The target is an HTH hxlR-type domain-containing protein from Hymenobacter, possibly a single domain of it. Its binding site is mostly helical, mixing aliphatic and aromatic side chains with polar and charged ones.

Target sequence: MARQKLTAWLDAKSNLDETCIVHQALNLLASKWLLLILLALMQRPKRNSELQKQIRGVSPKMLSQSLRQLEARGLVHRRVFAEVPPHVEYSLTPFGESVAPLLAELCEWSFAWEAQVLAKVQ

The starting minibinder had 64 residues and two helices: SPPFTKEDGEELAELMKETREGFIRMLREADDDEERERILKEFGETLAIFLAIIIQIIDDHANN

Predicted structure:
């Protein structure tokens, strides 16, 4: 029932096919850094150095690239504090706060689906 | 249409969670490989639909 409704909504949205949608979402969420940054910022605004420490294994280059992607999509706001030395903080925008629970649940969906696929192999 | 609010996000996230839990129950209760594969395909398709909805929400925001 719910699947039929959701499939009908997808069909009505024309120009979106399942492959394109999945590809876009995987590009957004395939980098675990994007999701981990959003989850970290749900707690409070953070400096680059705090994100670097909290997110194990992310390189400075990947962190900067990921923050730019999130900012470009209106999910994260970058603020420069004019002090000596100047520092930068990142925070969720109000829109980012509205969307973050959805992205967290997508992560749970992806993990659950992968677990079910792996269980079949065994 | 009205802006996407924090309450909207929380309500949609709860629907997504309930739907995921429903699929997991169906997979646990499936009796054969054919039924399990059909349910798993529906699970992935529903994930794709939720992704489409979220992308649309983000795109609508970017265009406003």
């Amino acid at each position: 029932m719910a699947r039929q409704k959701l499939t009908a909504w997808l069909d009505a949205k024309s120009n979106l096919d399942e492959t394109c949608i999945v590809h876009q979402a995987l590009n957004l969420l395939a980098s675990k850094w994007l999701l981990l940054i959003l989850l970290a910022l749900m707690q409070r605004p953070k400096r680059n150095s705090e994100l670097q420490k909290q997110i194990r294994g992310v390189s400075p280059k990947m962190l900067s690239q990921s923050l730019r992607q999130l900012e470009a999509r209106g999910l994260v706001h970058r603020r420069v504090f004019a002090e000596v030395p100047p520092h930068v903080e990142y925070s969720l925008t109000p829109f980012g706060e509205s969307v973050a629970p959805l992205l967290a649940e997508l992560c749970e969906w992806s993990f659950a689906w992968e677990a079910q696929v792996l269980a079949k192999v065994q | 249409s009205p802006p996407f609010t924090k309450e909207d996000g929380e309500e949609l996230a709860e629907l997504m969670k309930e739907t995921r839990e429903g699929f997991i129950r169906m997979l646990r209760e499936a009796d054969d490989d054919e039924e399990r594969e059909r349910i798993l395909k529906e699970f992935g398709e529903t994930l794709a639909i939720f992704l489409a909805i979220i992308i649309q929400i983000i795109d609508d925001h970017a265009n406003n």

All structures and effects on binding described here were computed, not measured. Each design was made from the working design, the best one so far, and substitutions always refer to the binder.

## Design 1: F4I+I55M

Binder F4, in the N-terminal loop, lay against target S98 and L102, while I55 in helix 2 touched target Q24. In the F4I+I55M variant, predicted recognition of the target matched that of the start, which was retained. I4 kept target S98, adding a backbone hydrogen bond, but left L102, and M55 moved to target A25. Both replacements were hydrophobic, which may explain the tolerance.

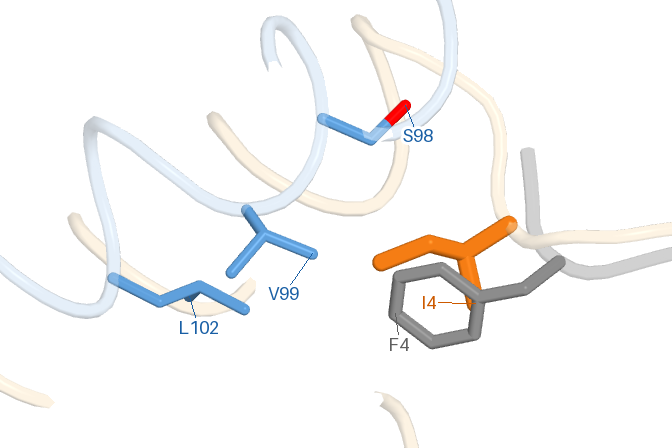
F4I near target S98, V99 and L102, with the old side chain gray, the new one orange and target residues blue. The close-ups each come from a single predicted structure, whose polar contacts are dashed; the text follows the consensus of the predictions, so the two can differ.

## Design 2: R20Y+R36P

R20 in helix 1 formed a salt bridge with target E105 and touched E108, W109 and A112; R36 in helix 2 hydrogen-bonded to target Q116. In the R20Y+R36P variant, the binder's modelled hold was weaker. Y20 kept only target W109 and A112, and P36 met target K120. Losing both polar interactions, or placing proline in a helix, could account for the decline.

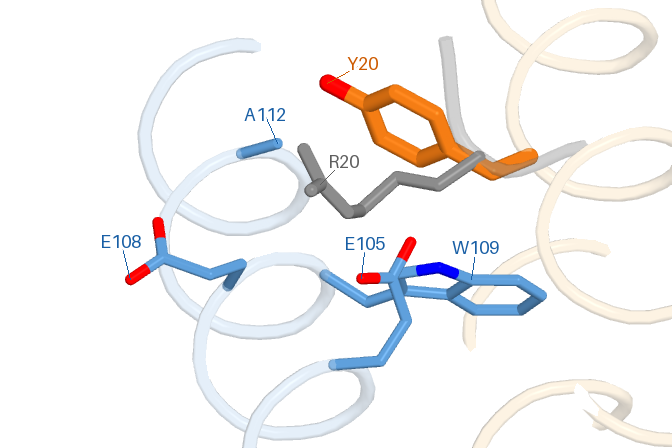
R20Y beside target E105, E108, W109 and A112.

## Design 3: F43T+I53Y

In helix 2, F43 rested on target W109, A112 and W113, and I53 on target L6. With F43T+I53Y in place, predicted binding was about the same as for the working design. T43 still touched both tryptophans, while Y53 reached target K5, L6 and W9 and hydrogen-bonded to the L6 backbone. Either the ring at 43 was dispensable or the tyrosine offset its loss.

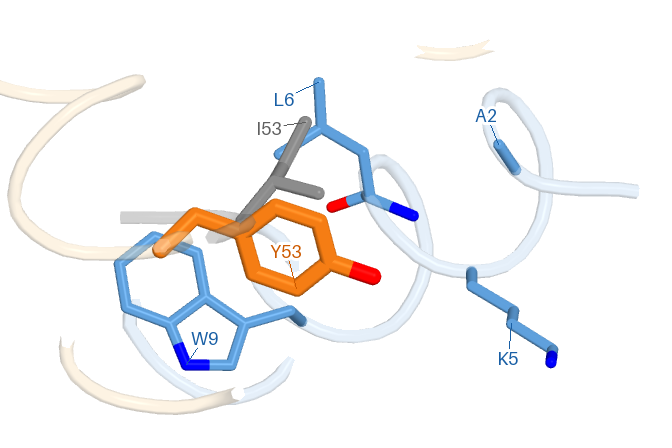
I53Y among target A2, K5, L6 and W9.

## Design 4: L27Q+H61L

L27 in helix 1 touched target Q116, and H61, near the end of helix 2, touched target F95. Making L27Q+H61L was predicted to give poorer binding. Both new residues kept those partners. Elsewhere some contacts formed, while binder I49 lost target L6 and binder I57 lost target F95. The contacts offered no clear explanation.

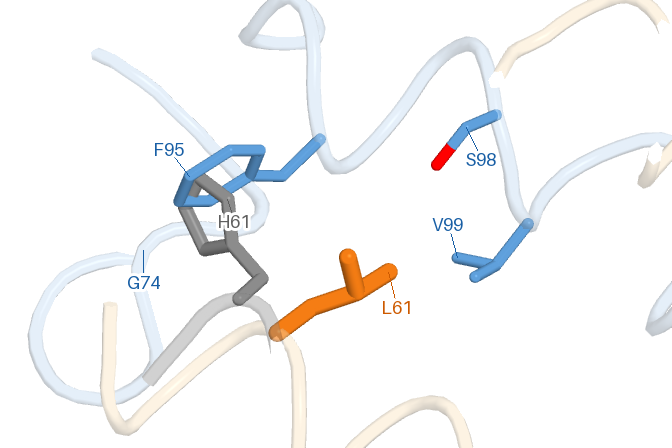
H61L near target G74, F95, S98 and V99.

## Design 5: K6P+L47A

K6 in helix 1 made a backbone hydrogen bond to target S98, and L47 in helix 2 leaned on target W109. Compared with the working design, the binder carrying K6P+L47A showed no change in computed affinity. P6 only grazed target P94 and S98, but A47 still reached the tryptophan, suggesting that this contact did not need leucine's length.

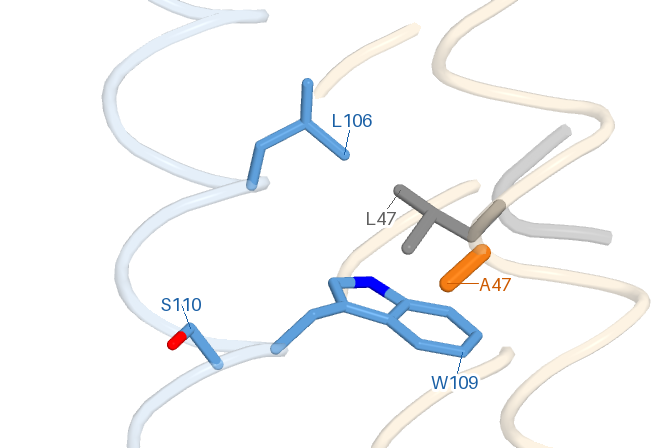
L47A facing target L106, W109 and S110.

## Design 6: A48P+I58R

In helix 2, A48 brushed target I21, and I58 sat against target F95 and V99. A48P+I58R seemed to diminish predicted affinity. P48 touched target E18, R58 kept target F95 but lost V99, and binder I54 left target L106. A mid-helix proline removes a backbone hydrogen bond, and arginine brings charge to a nonpolar patch, so either could have been responsible.

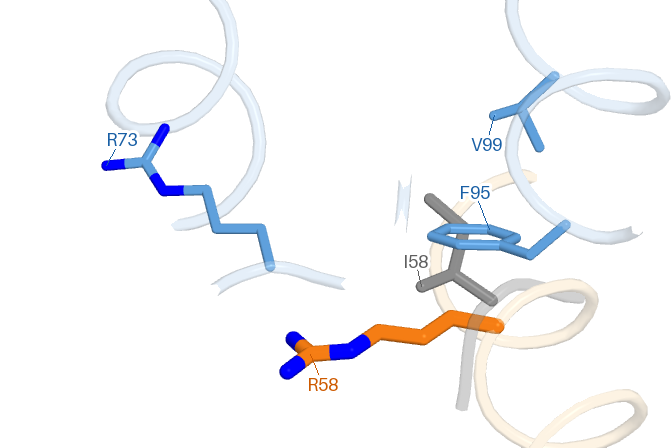
I58R beside target R73, F95 and V99.

## Design 7: L47M+L51F

L47 and L51, a turn apart in helix 2, touched target W109 and L106, respectively. In the L47M+L51F variant, modelled recognition was on a par with the working design. M47 added target W113, and F51 added target A25 and L29, while binder I49 lost target L6. Reaching more hydrophobic residues was apparently not enough.

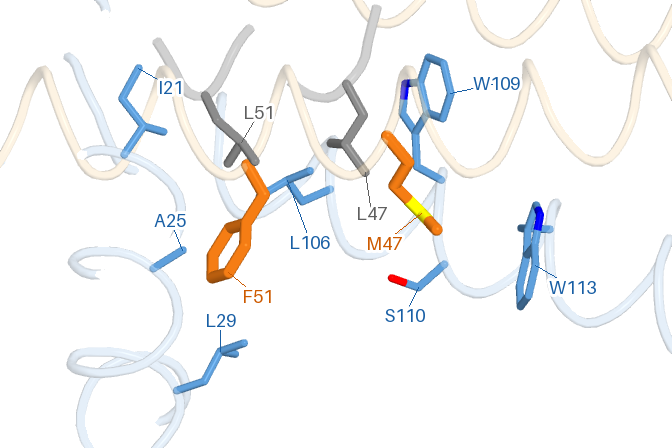
L47M and L51F among target A25, L29, L106, W109 and W113.

## Design 8: F23H+E45L

F23 in helix 1 contacted target W109, and E45 in helix 2 formed a salt bridge with target R3. In the F23H+E45L variant, the predicted hold on the target was unchanged. Neither new residue made a lasting contact, so both original interactions were probably minor. The start remained the working design.

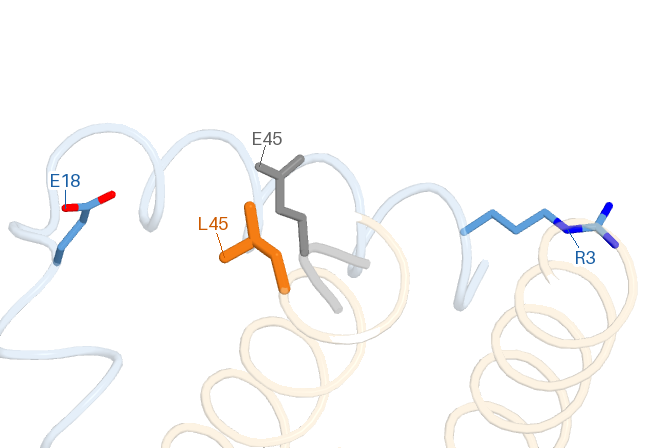
E45L near target R3 and E18.

## Design 9: A13L+F43M

A13 in helix 1 touched only target P101, while F43 in helix 2 lay across target W109, A112 and W113. With A13L+F43M in place, predicted binding was stronger, and this became the working design.

L13 spanned target P101, L102 and E105, and M43 kept the phenylalanine's partners. Binder I53 gained target W9 and binder I54 gained target L103, while binder F4 left target S98 and L102. Leucine plausibly filled space that alanine left open, and flexible methionine may have let helix 2 settle, but their contributions were not separated.

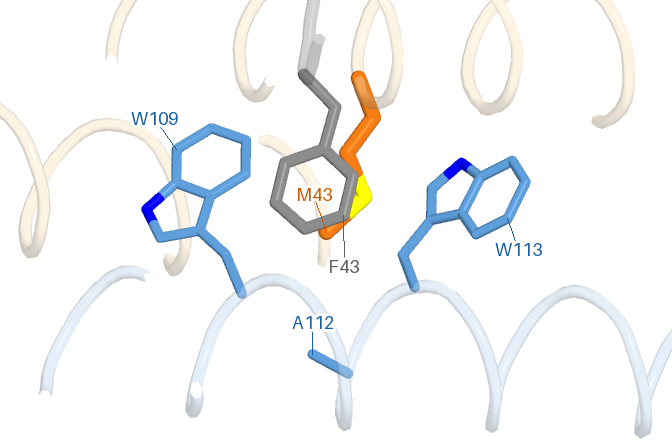
F43M against target W109, A112 and W113.

## Design 10: P2H+D59N

P2 in the loop had no stable target contact, and D59 in helix 2 only skimmed target Q24 and R73. Making P2H+D59N was expected to give comparable binding. H2 stayed free, and N59 was as marginal as the aspartate. Both positions seemed too peripheral for these substitutions to matter.

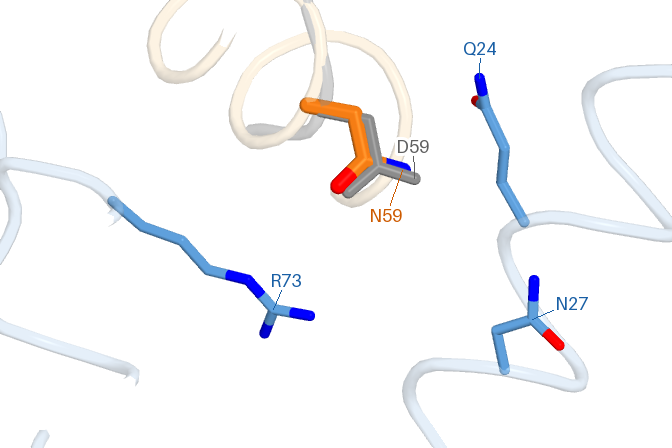
D59N near target Q24, N27 and R73.

## Design 11: L47A+I57T

In helix 2, L47 rested on target W109 and I57 on target F95. Compared with the working design, the binder carrying L47A+I57T showed a gain in predicted affinity, and both substitutions were carried forward.

The smaller residues kept the same partners, and binder M43 lost target A112, so the contacts did not explain the gain. Less bulk may have eased the fit against the two aromatic rings. L47A had been neutral alongside K6P on the starting design, so the benefit could have come from I57T, the new background or the combination, or been masked earlier by the proline.

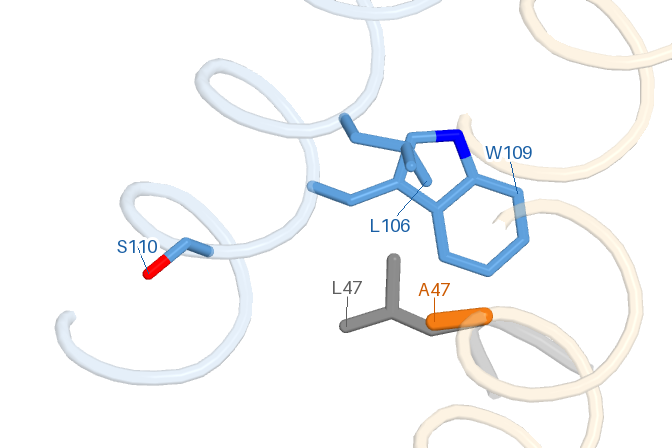
L47A beside target L106, W109 and S110.

## Design 12: K6R+R28E

In the new working design, neither K6 nor R28 of helix 1 consistently touched the target. K6R+R28E seemed to leave computed affinity intact. R6 just reached target S98, and E28 stayed out of contact, which probably explains why even a charge reversal was tolerated.

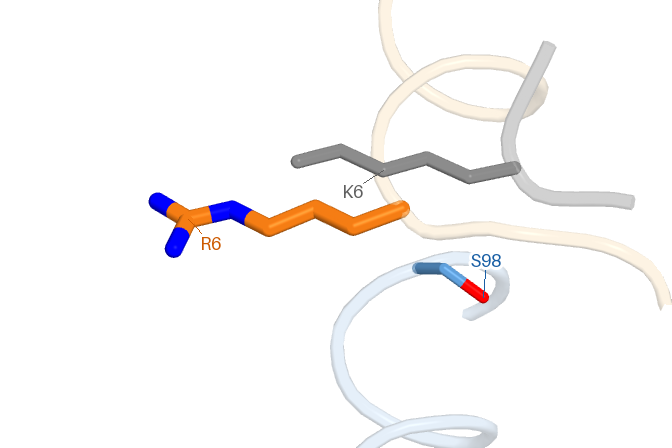
K6R near target S98.

## Design 13: F4P+I49A

Loop residue F4 now lay against target W9 and F95, and I49 in helix 2 against target L6. In the F4P+I49A variant, predicted recognition was poorer. P4 kept only target F95, and A49 touched target W9 instead of L6. Helix 1 also lost contacts: the salt bridge from D8 to target K13, L12 with target W9, and L15 with target K5. Trimming both side chains may have loosened the grip on the target's N-terminal helix.

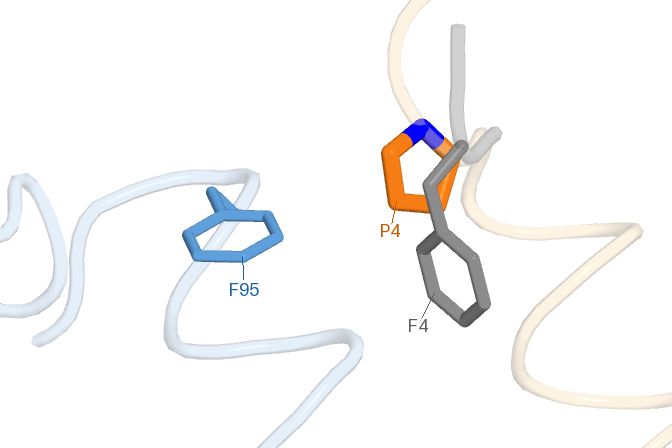
F4P beside target F95, with the old binder laid onto the new pose.

## Design 14: G9L+D59E

G9 in helix 1 lay just within reach of target S98 and L102, and D59 in helix 2 grazed target Q24. In the G9L+D59E variant, the modelled hold was unchanged. L9 settled onto both of the glycine's neighbours, and E59 met target Q24 and formed a salt bridge with R73. These additions brought no evident benefit, perhaps because they lay at the rim, where water competes with ion pairs.

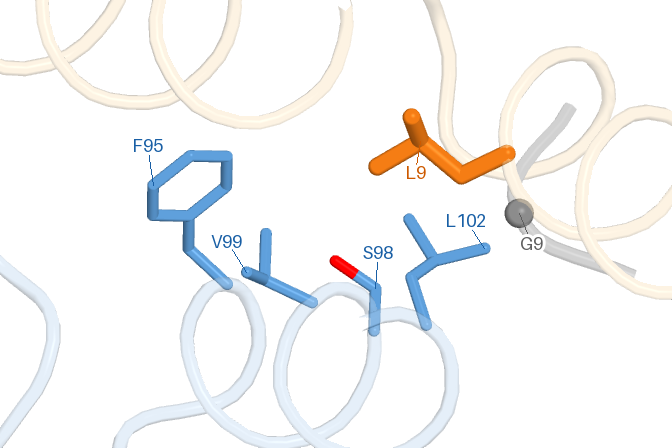
G9L facing target F95, S98, V99 and L102.

## Design 15: F4P+G9L

Binder F4 contacted target W9 and F95, while G9 made only glancing contact with target S98 and L102. With F4P+G9L in place, predicted binding was about the same as for the working design. P4 came away from the target, and L9 again lay on target S98 and L102. This cast suspicion on I49A in design 13, although L9 might instead have compensated for the missing ring.

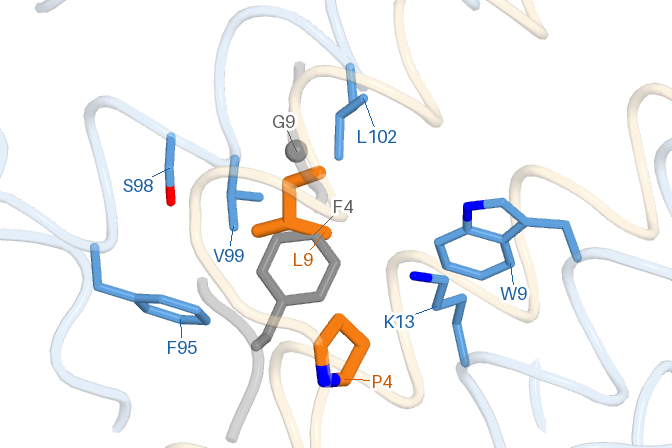
F4P and G9L near target W9, K13, F95, S98 and L102.

## Design 16: M16I+I55Y

M16 in helix 1 touched target L102, E105 and L106 and made a backbone hydrogen bond to W109; I55 in helix 2 touched target Q24, A25 and L28. Making M16I+I55Y was predicted to weaken binding.

I16 touched the same residues without the hydrogen bond, and Y55 lost target A25. Binder M43, L51 and I54 lost target W113, L29 and L106, respectively. A β-branched residue at 16, a bulky ring at 55, or both may have disturbed the central packing.

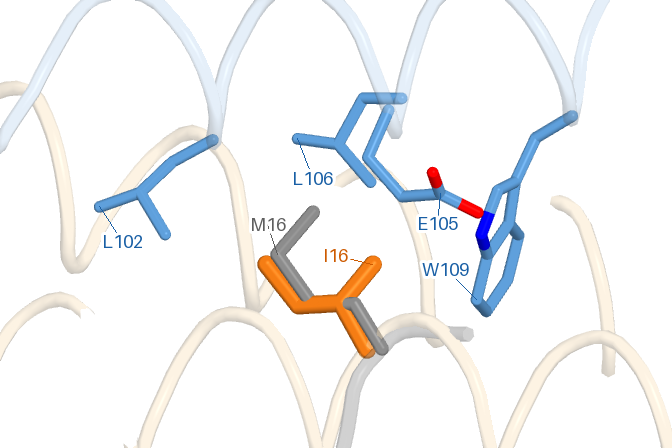
M16I among target L102, E105, L106 and W109.

## Design 17: E11A+I55G

E11 in helix 1 formed a salt bridge with target K13, and I55 in helix 2 lay on target Q24, A25 and L28. E11A+I55G appeared to preserve predicted affinity. A11 lost the bridge and G55 scarcely reached target Q24, while binder L51 shifted from target L29 to L28. Neither original side chain seemed essential, so any harm from Y55 in design 16 more likely reflected crowding than lost contact.

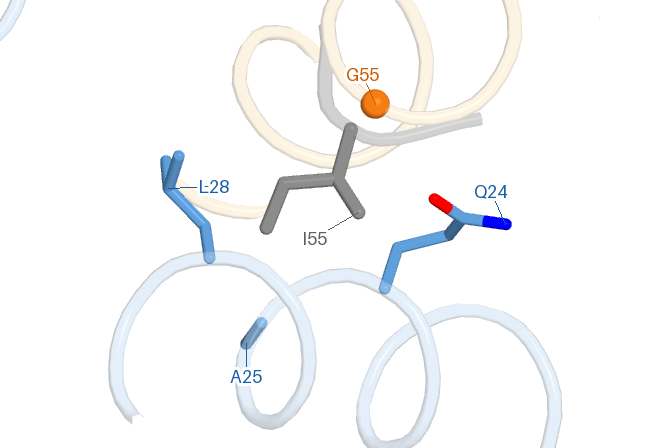
I55G beside target Q24, A25 and L28.

## What the target wants

The best design was design 11, which carried A13L+F43M+L47A+I57T and was predicted to bind better than the start.

Final sequence: SPPFTKEDGEELLELMKETREGFIRMLREADDDEERERILKEMGETAAIFLAIIIQTIDDHANN

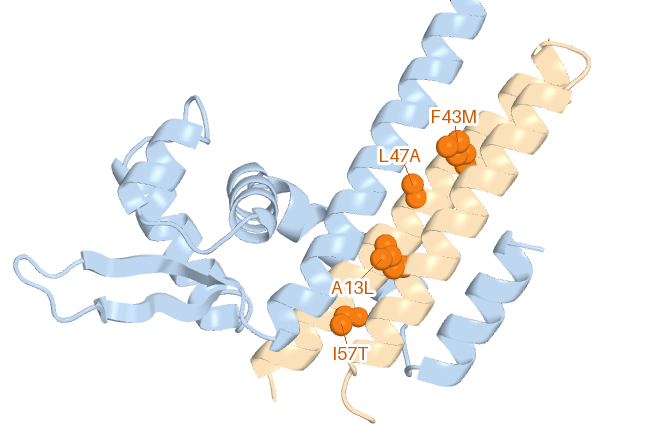
The final complex, with the target pale blue, the binder pale orange and side chains that differ from the start as orange spheres.

The predictions favored a hydrophobic face spread over both binder helices. Binder L12, L13, M16, L51 and I54 covered the patch around target L102 and L106. Binder T19, F23, M43, T46, A47 and F50 surrounded target W109, and binder T57, I58 and H61 met target F95. Leucine at 13 with methionine at 43 was preferred, as were the smaller alanine at 47 and threonine at 57, in each case as a pair.

They also favored keeping binder M16, R20 with its salt bridge to target E105, and the isoleucines at 49 and 58, although each was changed only alongside another residue. The same caution applies to keeping binder L27 and H61, and to avoiding tyrosine at 55 or proline at 36 and 48 in helix 2. Salt bridges from binder positions 11, 45 and 59 seemed optional. Overall, the predictions favored side chains sized to fit the target's nonpolar surface over simply adding bulk or contacts.